The target is an NLPC/P60 domain endopeptidase from unclassified Caudoviricetes.

Target sequence: MNVGEAYHAGYDCAHGVATEYASIGVDLGDTFDCDHFSIMFVRRLRKIFHRVDTPRDWDLIVMRKGSNQPHVGVMRYRRVKHNHGVGASGAVVSDNLGYIKRIYPNVTYWRLNDHSNISPDRLGRDD

Starting minibinder sequence: NKKEMEKVIAEKTKELIKLLKKFGMGSPKSIKANIAELKRRVKRKQPKNAEELRKFLERLLKDWQEDLEEMFYTPEELAALQ

Here is the predicted structure of the unmutated complex.
């Protein structure tokens, strides 16, 4: 995803993350979007990623504020790259992590597992 | 019997909706998708009676709650569950 790309239907925060990981050959699946943030997506992500306490570049950043819809981004060049919807005018931006942590009280970090263990078919067949 | 099993599904569906709303997953699309997954899991499990169904759904919802907590809770929030 490129800074300045517009937020719209079919290109939300989750689509931006999926696009970013696709650029390095990591497939998060076609149904990863913020409106369908489902248990199956959470379970898929936990198979692809493991939780870490300190972020690095290419970590998945999960941002939560109370009971609001969760927001996601990717750590890139020590900043949070995310497609942030703000009314009708959201866009892809790159924000300082300290700023993100002031907006979102709950931030978690997720690191890619060994990519040799990642398969779209396996990710969709949790049972 | 089927009537008892339908009551259990309705009860656990209400519990699922509350869980989803707690984690910001309470949009109509998210609720619909997660209810469909709950029903798919029940169909795959093929429980024989309402007791078996209830035990299965209690475990399923507990597992899903733990998945959501691990994804979204800070270390401080996770420690508070102990």
């Amino acid at each position: 995803m490129n800074v300045g790309e517009a937020y719209h239907a079919g290109y939300d925060c989750a689509h931006g993350v999926a696009t970013e990981y696709a650029s390095i050959g990591v497939d998060l699946g076609d149904t990863f979007d913020c409106d369908h943030f489902s248990i199956m997506f959470v379970r898929r992500l936990r198979k692809i990623f493991h939780r870490v306490d300190t972020p690095r570049d290419w970590d998945l950043i999960v941002m939560r504020k109370g009971s609001n819809q969760p927001h996601v981004g990717v750590m890139r060049y020590r900043r949070v790259k995310h497609n942030h919807g703000v009314g009708a005018s959201g866009a892809v931006v790159s924000d300082n992590l300290g700023y993100i942590k002031r907006i979102y009280p709950n931030v978690t970090y997720w690191r890619l597992n060994d990519h040799s263990n990642i398969s779209p078919d396996r990710l969709g067949r949790d049972d | 019997n089927k009537k008892e099993m339908e009551k259990v599904i309705a009860e656990k569906t209400k519990e699922l909706i509350k869980l989803l709303k707690k984690f910001g997953m309470g949009s109509p699309k998210s609720i619909k998708a997660n209810i469909a997954e709950l029903k798919r899991r029940v169909k795959r499990k093929q429980p024989k009676n309402a007791e078996e169904l209830r035990k299965f759904l209690e475990r399923l919802l507990k597992d899903w709650q733990e998945d959501l907590e691990e994804m979204f809770y800070t270390p401080e929030e996770l420690a508070a569950l102990q």

All structures here are computed rather than measured, so read every effect on binding as a prediction.

Round 1. Do the binder replacements K29E and D67Y together disrupt association with the target?

Prediction: Yes, association is disrupted, and the starting design stays. The binder's D67 forms salt bridges with target R43 and R46, whereas tyrosine only rests against them. Binder position 29 keeps target H36 but loses D35, and binder E77 loses its salt bridge to target R64. The missing charge pairs are a likely cause, though neither replacement is tested alone.

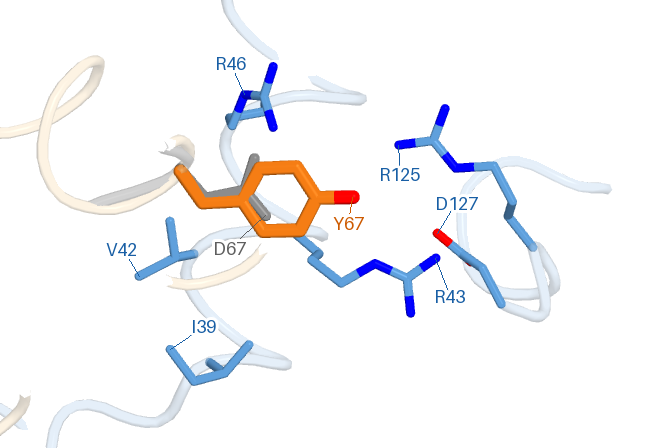
D67Y near target R43 and R46, with the old side chain gray, the new one orange and target residues blue. The close-ups each come from a single predicted structure, whose polar contacts are dashed; some don't hold up in repeat predictions, and the text doesn't count them.

Round 2. True or false: the S30V variant binds the target less tightly than the best design so far.

Prediction: True, it binds less tightly. The binder's S30 hydrogen-bonds to the target backbone at D35 and F37. Valine only grazes those residues, and binder S27 also loses its bond to target D35. A branched side chain with no hydroxyl probably fits poorly so close to polar backbone.

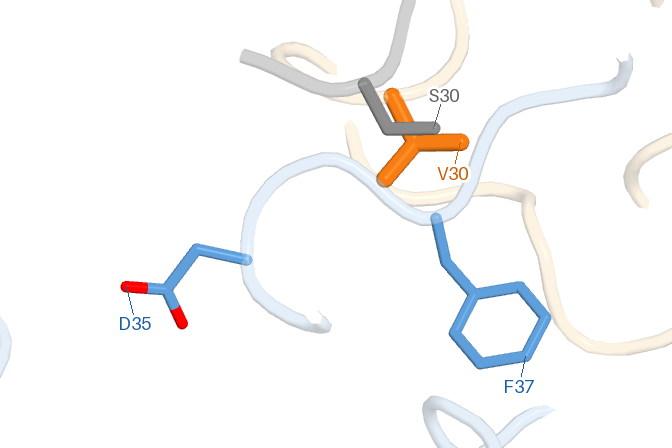
S30V beside target D35 and F37.

Round 3. Would you expect M25L to loosen this binder's hold on the target?

Prediction: Yes, it loosens. M25, in a binder loop, lies against target F37 and S38. Leucine keeps F37 but trades S38 for P70. Both side chains are hydrophobic, so the difference may lie in methionine's flexible, unbranched shape.

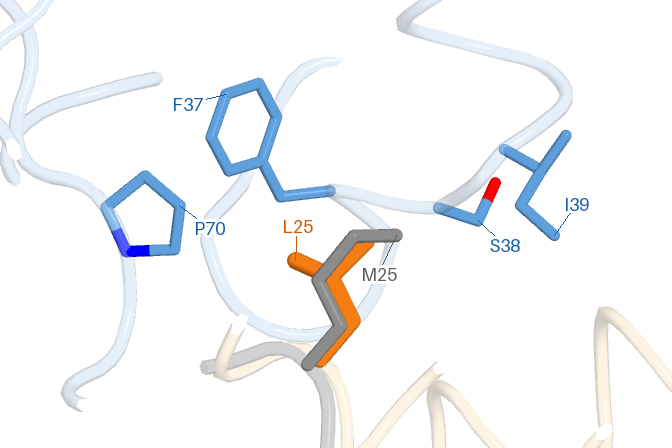
M25L among target F37, S38, I39 and P70.

Round 4. Does M71F disrupt the binder's association with the target?

Prediction: No, association is promoted, and M71F is carried forward. From the binder's third helix, methionine touches target V42, L45 and W110. Phenylalanine keeps these and adds R46 and V62, although a backbone hydrogen bond to target T108 drops out. The ring seems to fill this largely hydrophobic pocket more completely.

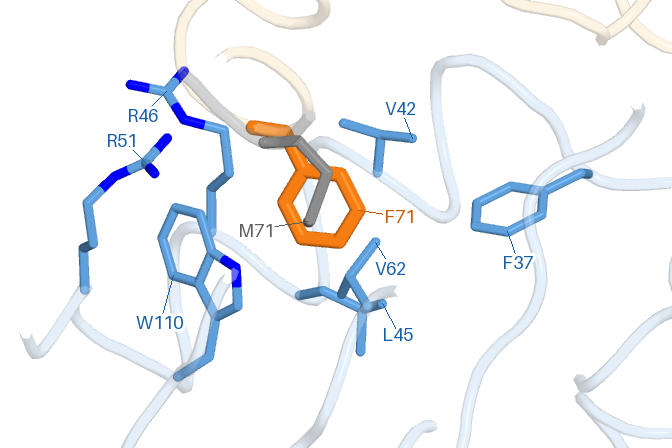
M71F with target V42, L45, R46, V62 and W110.

Round 5. True or false: with M25F and R41K, the binder holds less tightly than the best design so far.

Prediction: True, it holds less tightly, and neither is kept. Binder F25 adds target V42 and P70 to methionine's contacts, but binder L68 loses V42. Binder R41 sits near the like-charged target R43, while lysine there has no lasting contact. The ring may crowd its neighbors, but the contacts give no clear explanation and the two effects cannot be separated.

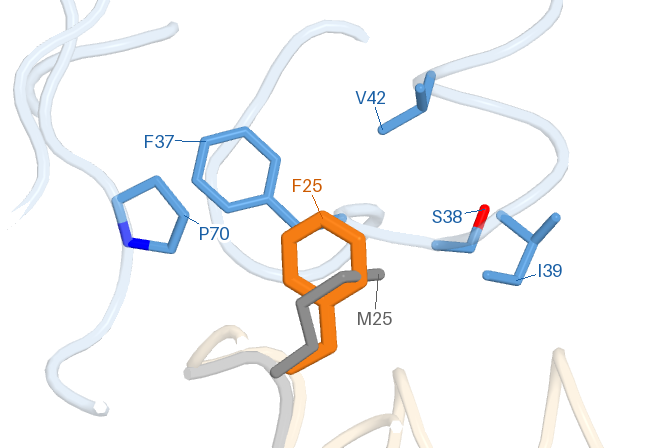
M25F with target F37, S38, V42 and P70.

Round 6. Would you expect E77Y to loosen the binder's hold?

Prediction: Yes, it loosens. E77, in the binder's fourth helix, makes a salt bridge with target R64 and a hydrogen bond with N106. Tyrosine merely leans on N106. Binder K22 and F23 gain contacts with target R64, while binder F71 loses target R46 and binder T74 loses target N106. In this particular design, the losses apparently outweigh the gains.

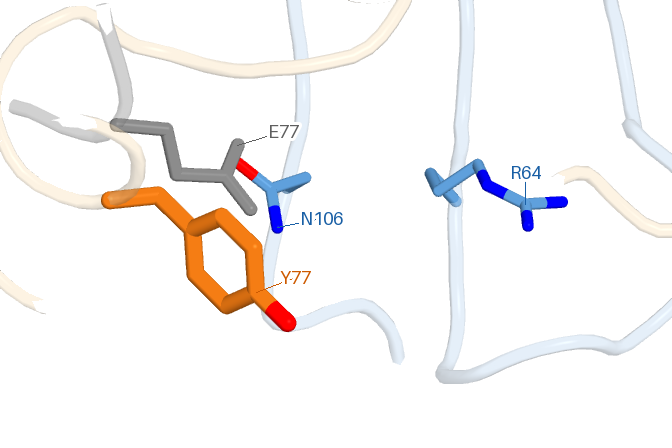
E77Y beside target R64 and N106.

Round 7. Does Y73L disrupt association with the target?

Prediction: No, association is essentially unaffected, and Y73 stays. Leucine in this binder loop gives up contact with target R64 but retains the backbone hydrogen bond to target R51. That bond needs no particular side chain, and the ring seems to add little.

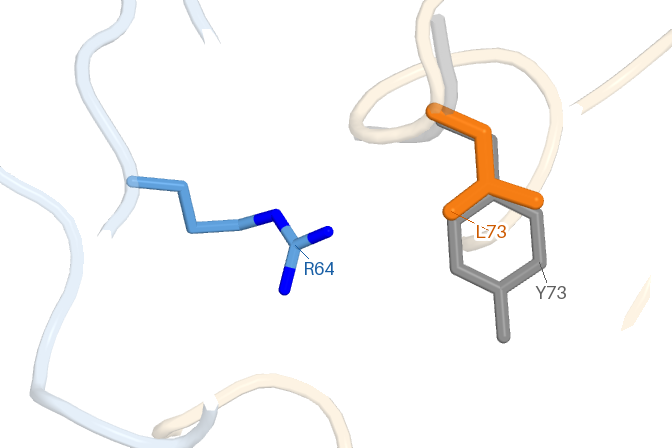
Y73L next to target R64.

Round 8. True or false: the E77W variant binds less tightly than the best design so far.

Prediction: True, it binds less tightly. Tryptophan rests on target N106, giving up glutamate's hydrogen bond there and its salt bridge to target R64. Binder K22 and T74 gain backbone hydrogen bonds, but F71 and T74 lose the same packing as in round 6. Again the exchange looks unfavorable in this setting.

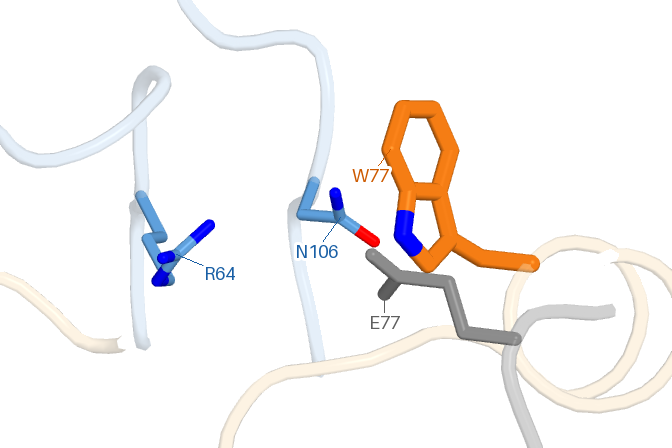
E77W beside target R64 and N106.

Round 9. Would you expect N34D with E70R to loosen the binder's hold?

Prediction: No, the pair tightens it, and both are carried forward. In the binder's second helix, D34 preserves asparagine's contact with target S38 and its hydrogen bond to the I39 backbone, and adds packing against I39. Aspartate may suit the exposed backbone NH groups where this target helix begins. Binder R70 still touches target R46, now with like charges close together, and loses a backbone bond to target R51. Neither replacement can be credited alone.

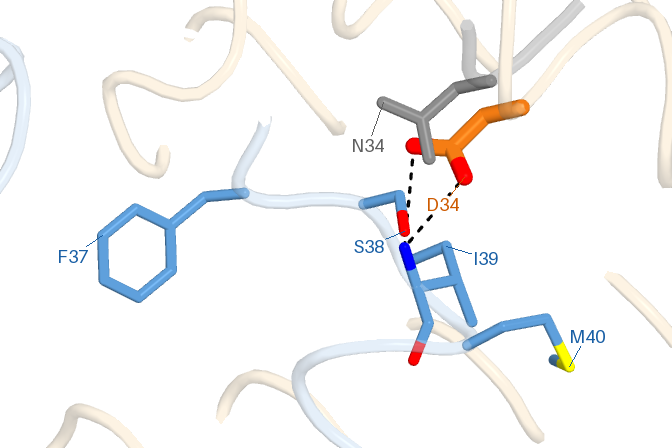
N34D with target F37, S38, I39 and M40.

Round 10. Does E77Y, made on the best design so far, disrupt association?

Prediction: No, association is promoted, and E77Y is kept. Tyrosine again swaps the polar links to target R64 and N106 for packing on N106, and binder F23 again engages target R64. This time binder G24 also bonds backbone to backbone with target S67, though binder R70, F72 and T74 each lose a contact. The new bond may help, but the contacts do not fully explain the reversal from round 6. A replacement's value can depend on the rest of the sequence.

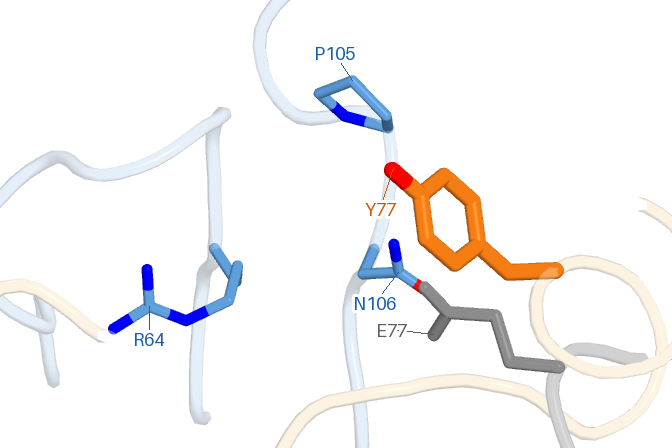
E77Y with target R64, P105 and N106.

Round 11. True or false: the A33I variant binds less tightly than the best design so far.

Prediction: False; it binds more tightly, and A33I is carried forward. Alanine in the binder's second helix makes no stable contact, whereas isoleucine reaches target S38 and M40. Binder M25, S30 and F71 gain contacts too. The larger hydrophobic side chain probably fills a gap and steadies its surroundings.

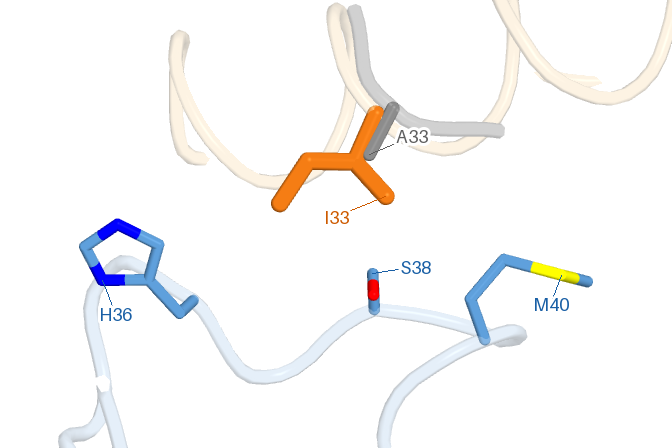
A33I near target H36, S38 and M40.

Round 12. Would you expect D67A with F71T to loosen the binder's hold?

Prediction: Yes, it loosens. Alanine forfeits the salt bridges to target R43 and R46. Threonine still touches target V42 and W110 and hydrogen-bonds to R46, but lacks the ring's reach to F37, L45 and V62. Either the lost charge pairing or the emptier pocket could be responsible, or both.

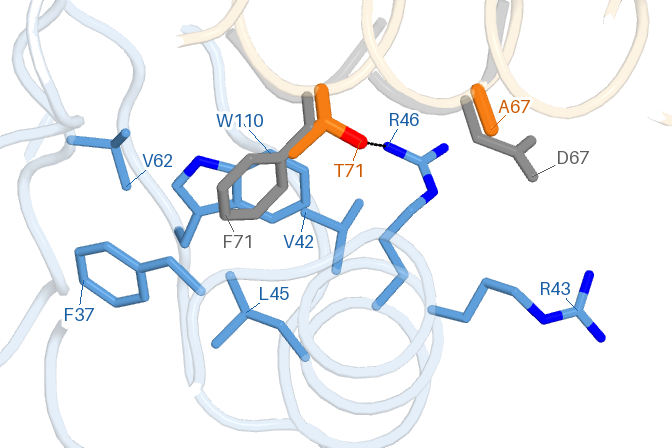
F71T and D67A with target F37, V42, R43, L45, R46, V62 and W110.

Round 13. Does D34Y disrupt the binder's association with the target?

Prediction: Yes, association is severely disrupted. By now, binder D34 hydrogen-bonds to the backbone of both target I39 and M40. The variant cannot be placed reliably on the target, so its contacts are unknown. A bulky ring plausibly cannot fit where the small asparagine and aspartate do.

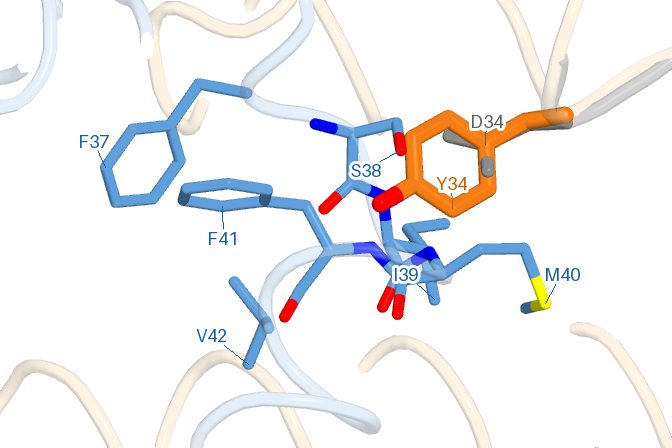
D34Y laid onto the earlier design's pose, near target S38, I39 and M40.

Round 14. True or false: the L68S variant binds less tightly than the best design so far.

Prediction: True, it binds less tightly. L68, in the binder's third helix, nestles against target I39 and V42, which serine hardly reaches. Binder F23, G24 and S27 also lose contacts. A small polar group probably leaves this hydrophobic patch poorly covered.

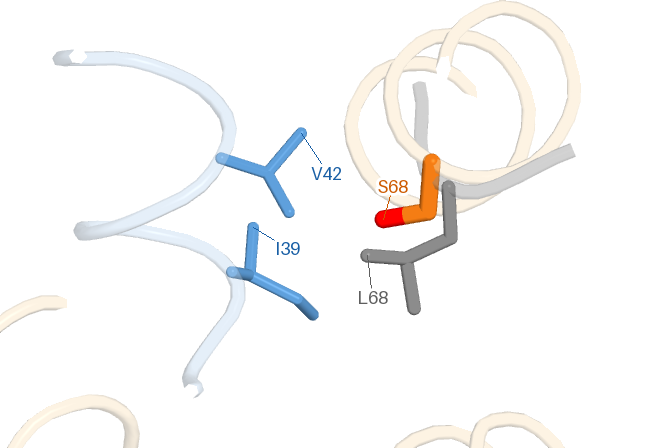
L68S facing target I39 and V42.

Round 15. Would you expect R40H to loosen the binder's hold?

Prediction: No, the hold is about the same, and binder R40 stays. Neither side chain at this second-helix position makes a persistent target contact, which likely explains the tolerance.

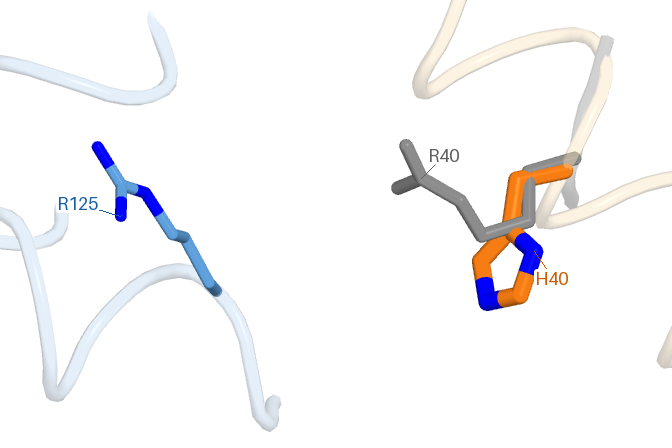
R40H shown with target R125.

Round 16. Does K29S disrupt association with the target?

Prediction: No, association is largely unaffected, and K29 stays in the binder's second helix. Lysine touches target D35 and H36, while serine touches only H36. The extra contact appears to contribute little.

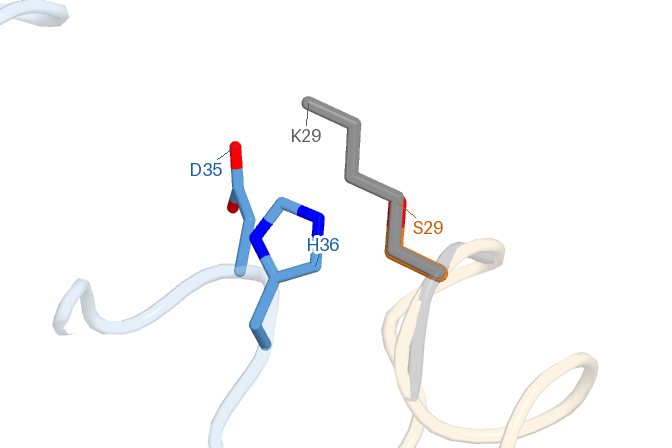
K29S beside target D35 and H36.

Round 17. True or false: adding M25L to the best design so far makes it bind less tightly.

Prediction: True, it binds less tightly. Binder M25 now spans target F37, S38, I39 and P70, and leucine misses I39. Binder K22 gains a backbone bond to target R64, but binder G24 and S27 lose contacts with target S67 and D35, respectively. As in round 3, methionine's shape seems to suit this loop better.

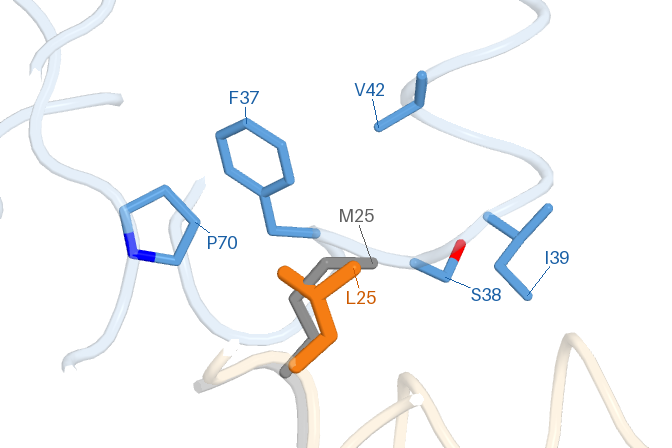
M25L among target F37, S38, I39, V42 and P70.

Round 18. Would you expect E37L to loosen the binder's hold?

Prediction: Yes, it loosens. E37, in the binder's second helix, lies against target M40. Leucine keeps that contact and adds target D127, but binder I33 loses target S38 and binder W64 loses target M40. A hydrophobic contact with an acidic residue may be poor compensation for the disturbed packing.

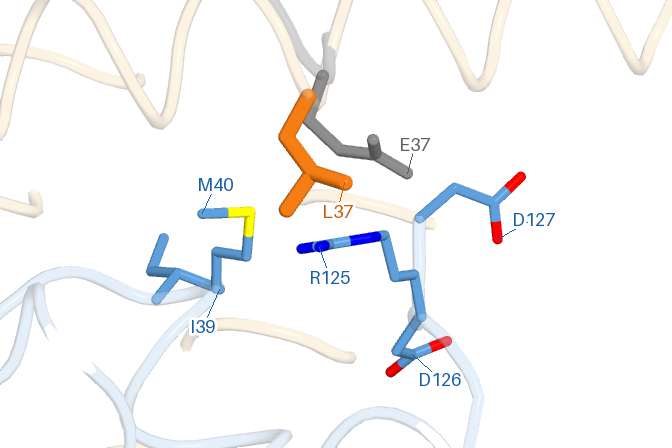
E37L near target I39, M40 and D127.

The best design overall carries A33I, N34D, E70R, M71F and E77Y. It is predicted to bind far better than the starting design, and its interface is modeled with confidence.

Final sequence: NKKEMEKVIAEKTKELIKLLKKFGMGSPKSIKIDIAELKRRVKRKQPKNAEELRKFLERLLKDWQEDLERFFYTPEYLAALQ

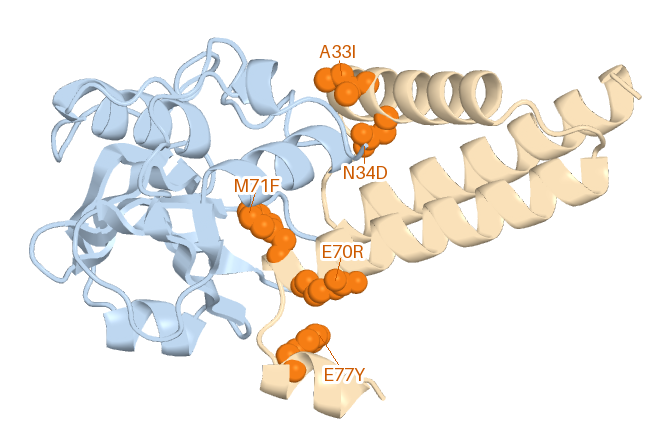
The final complex, with the target pale blue, the binder pale orange and side chains that differ from the start as orange spheres.

The predictions favor a binder that covers the target's hydrophobic surface around F37, I39, M40, V42, L45, V62 and W110. On the binder, that means phenylalanine at 71, leucine at 68, isoleucine at 33 and a flexible methionine at 25. Binder W64 and F72 also lie on this surface, though neither is varied.

They also favor small polar side chains, binder S30 and D34, that hydrogen-bond to the target backbone between D35 and M40. An acidic residue at binder position 67 appears to suit target R43 and R46, although it is only ever replaced alongside another residue. Tyrosine at binder position 77 helps only once N34D and E70R are present, while positions 29, 40 and 73 tolerate the single replacements tried.

In the binder, the predictions argue most strongly against a bulky ring at 34. They also disfavor valine at 30, leucine at 25 or 37, and small polar side chains at 68 and probably 71.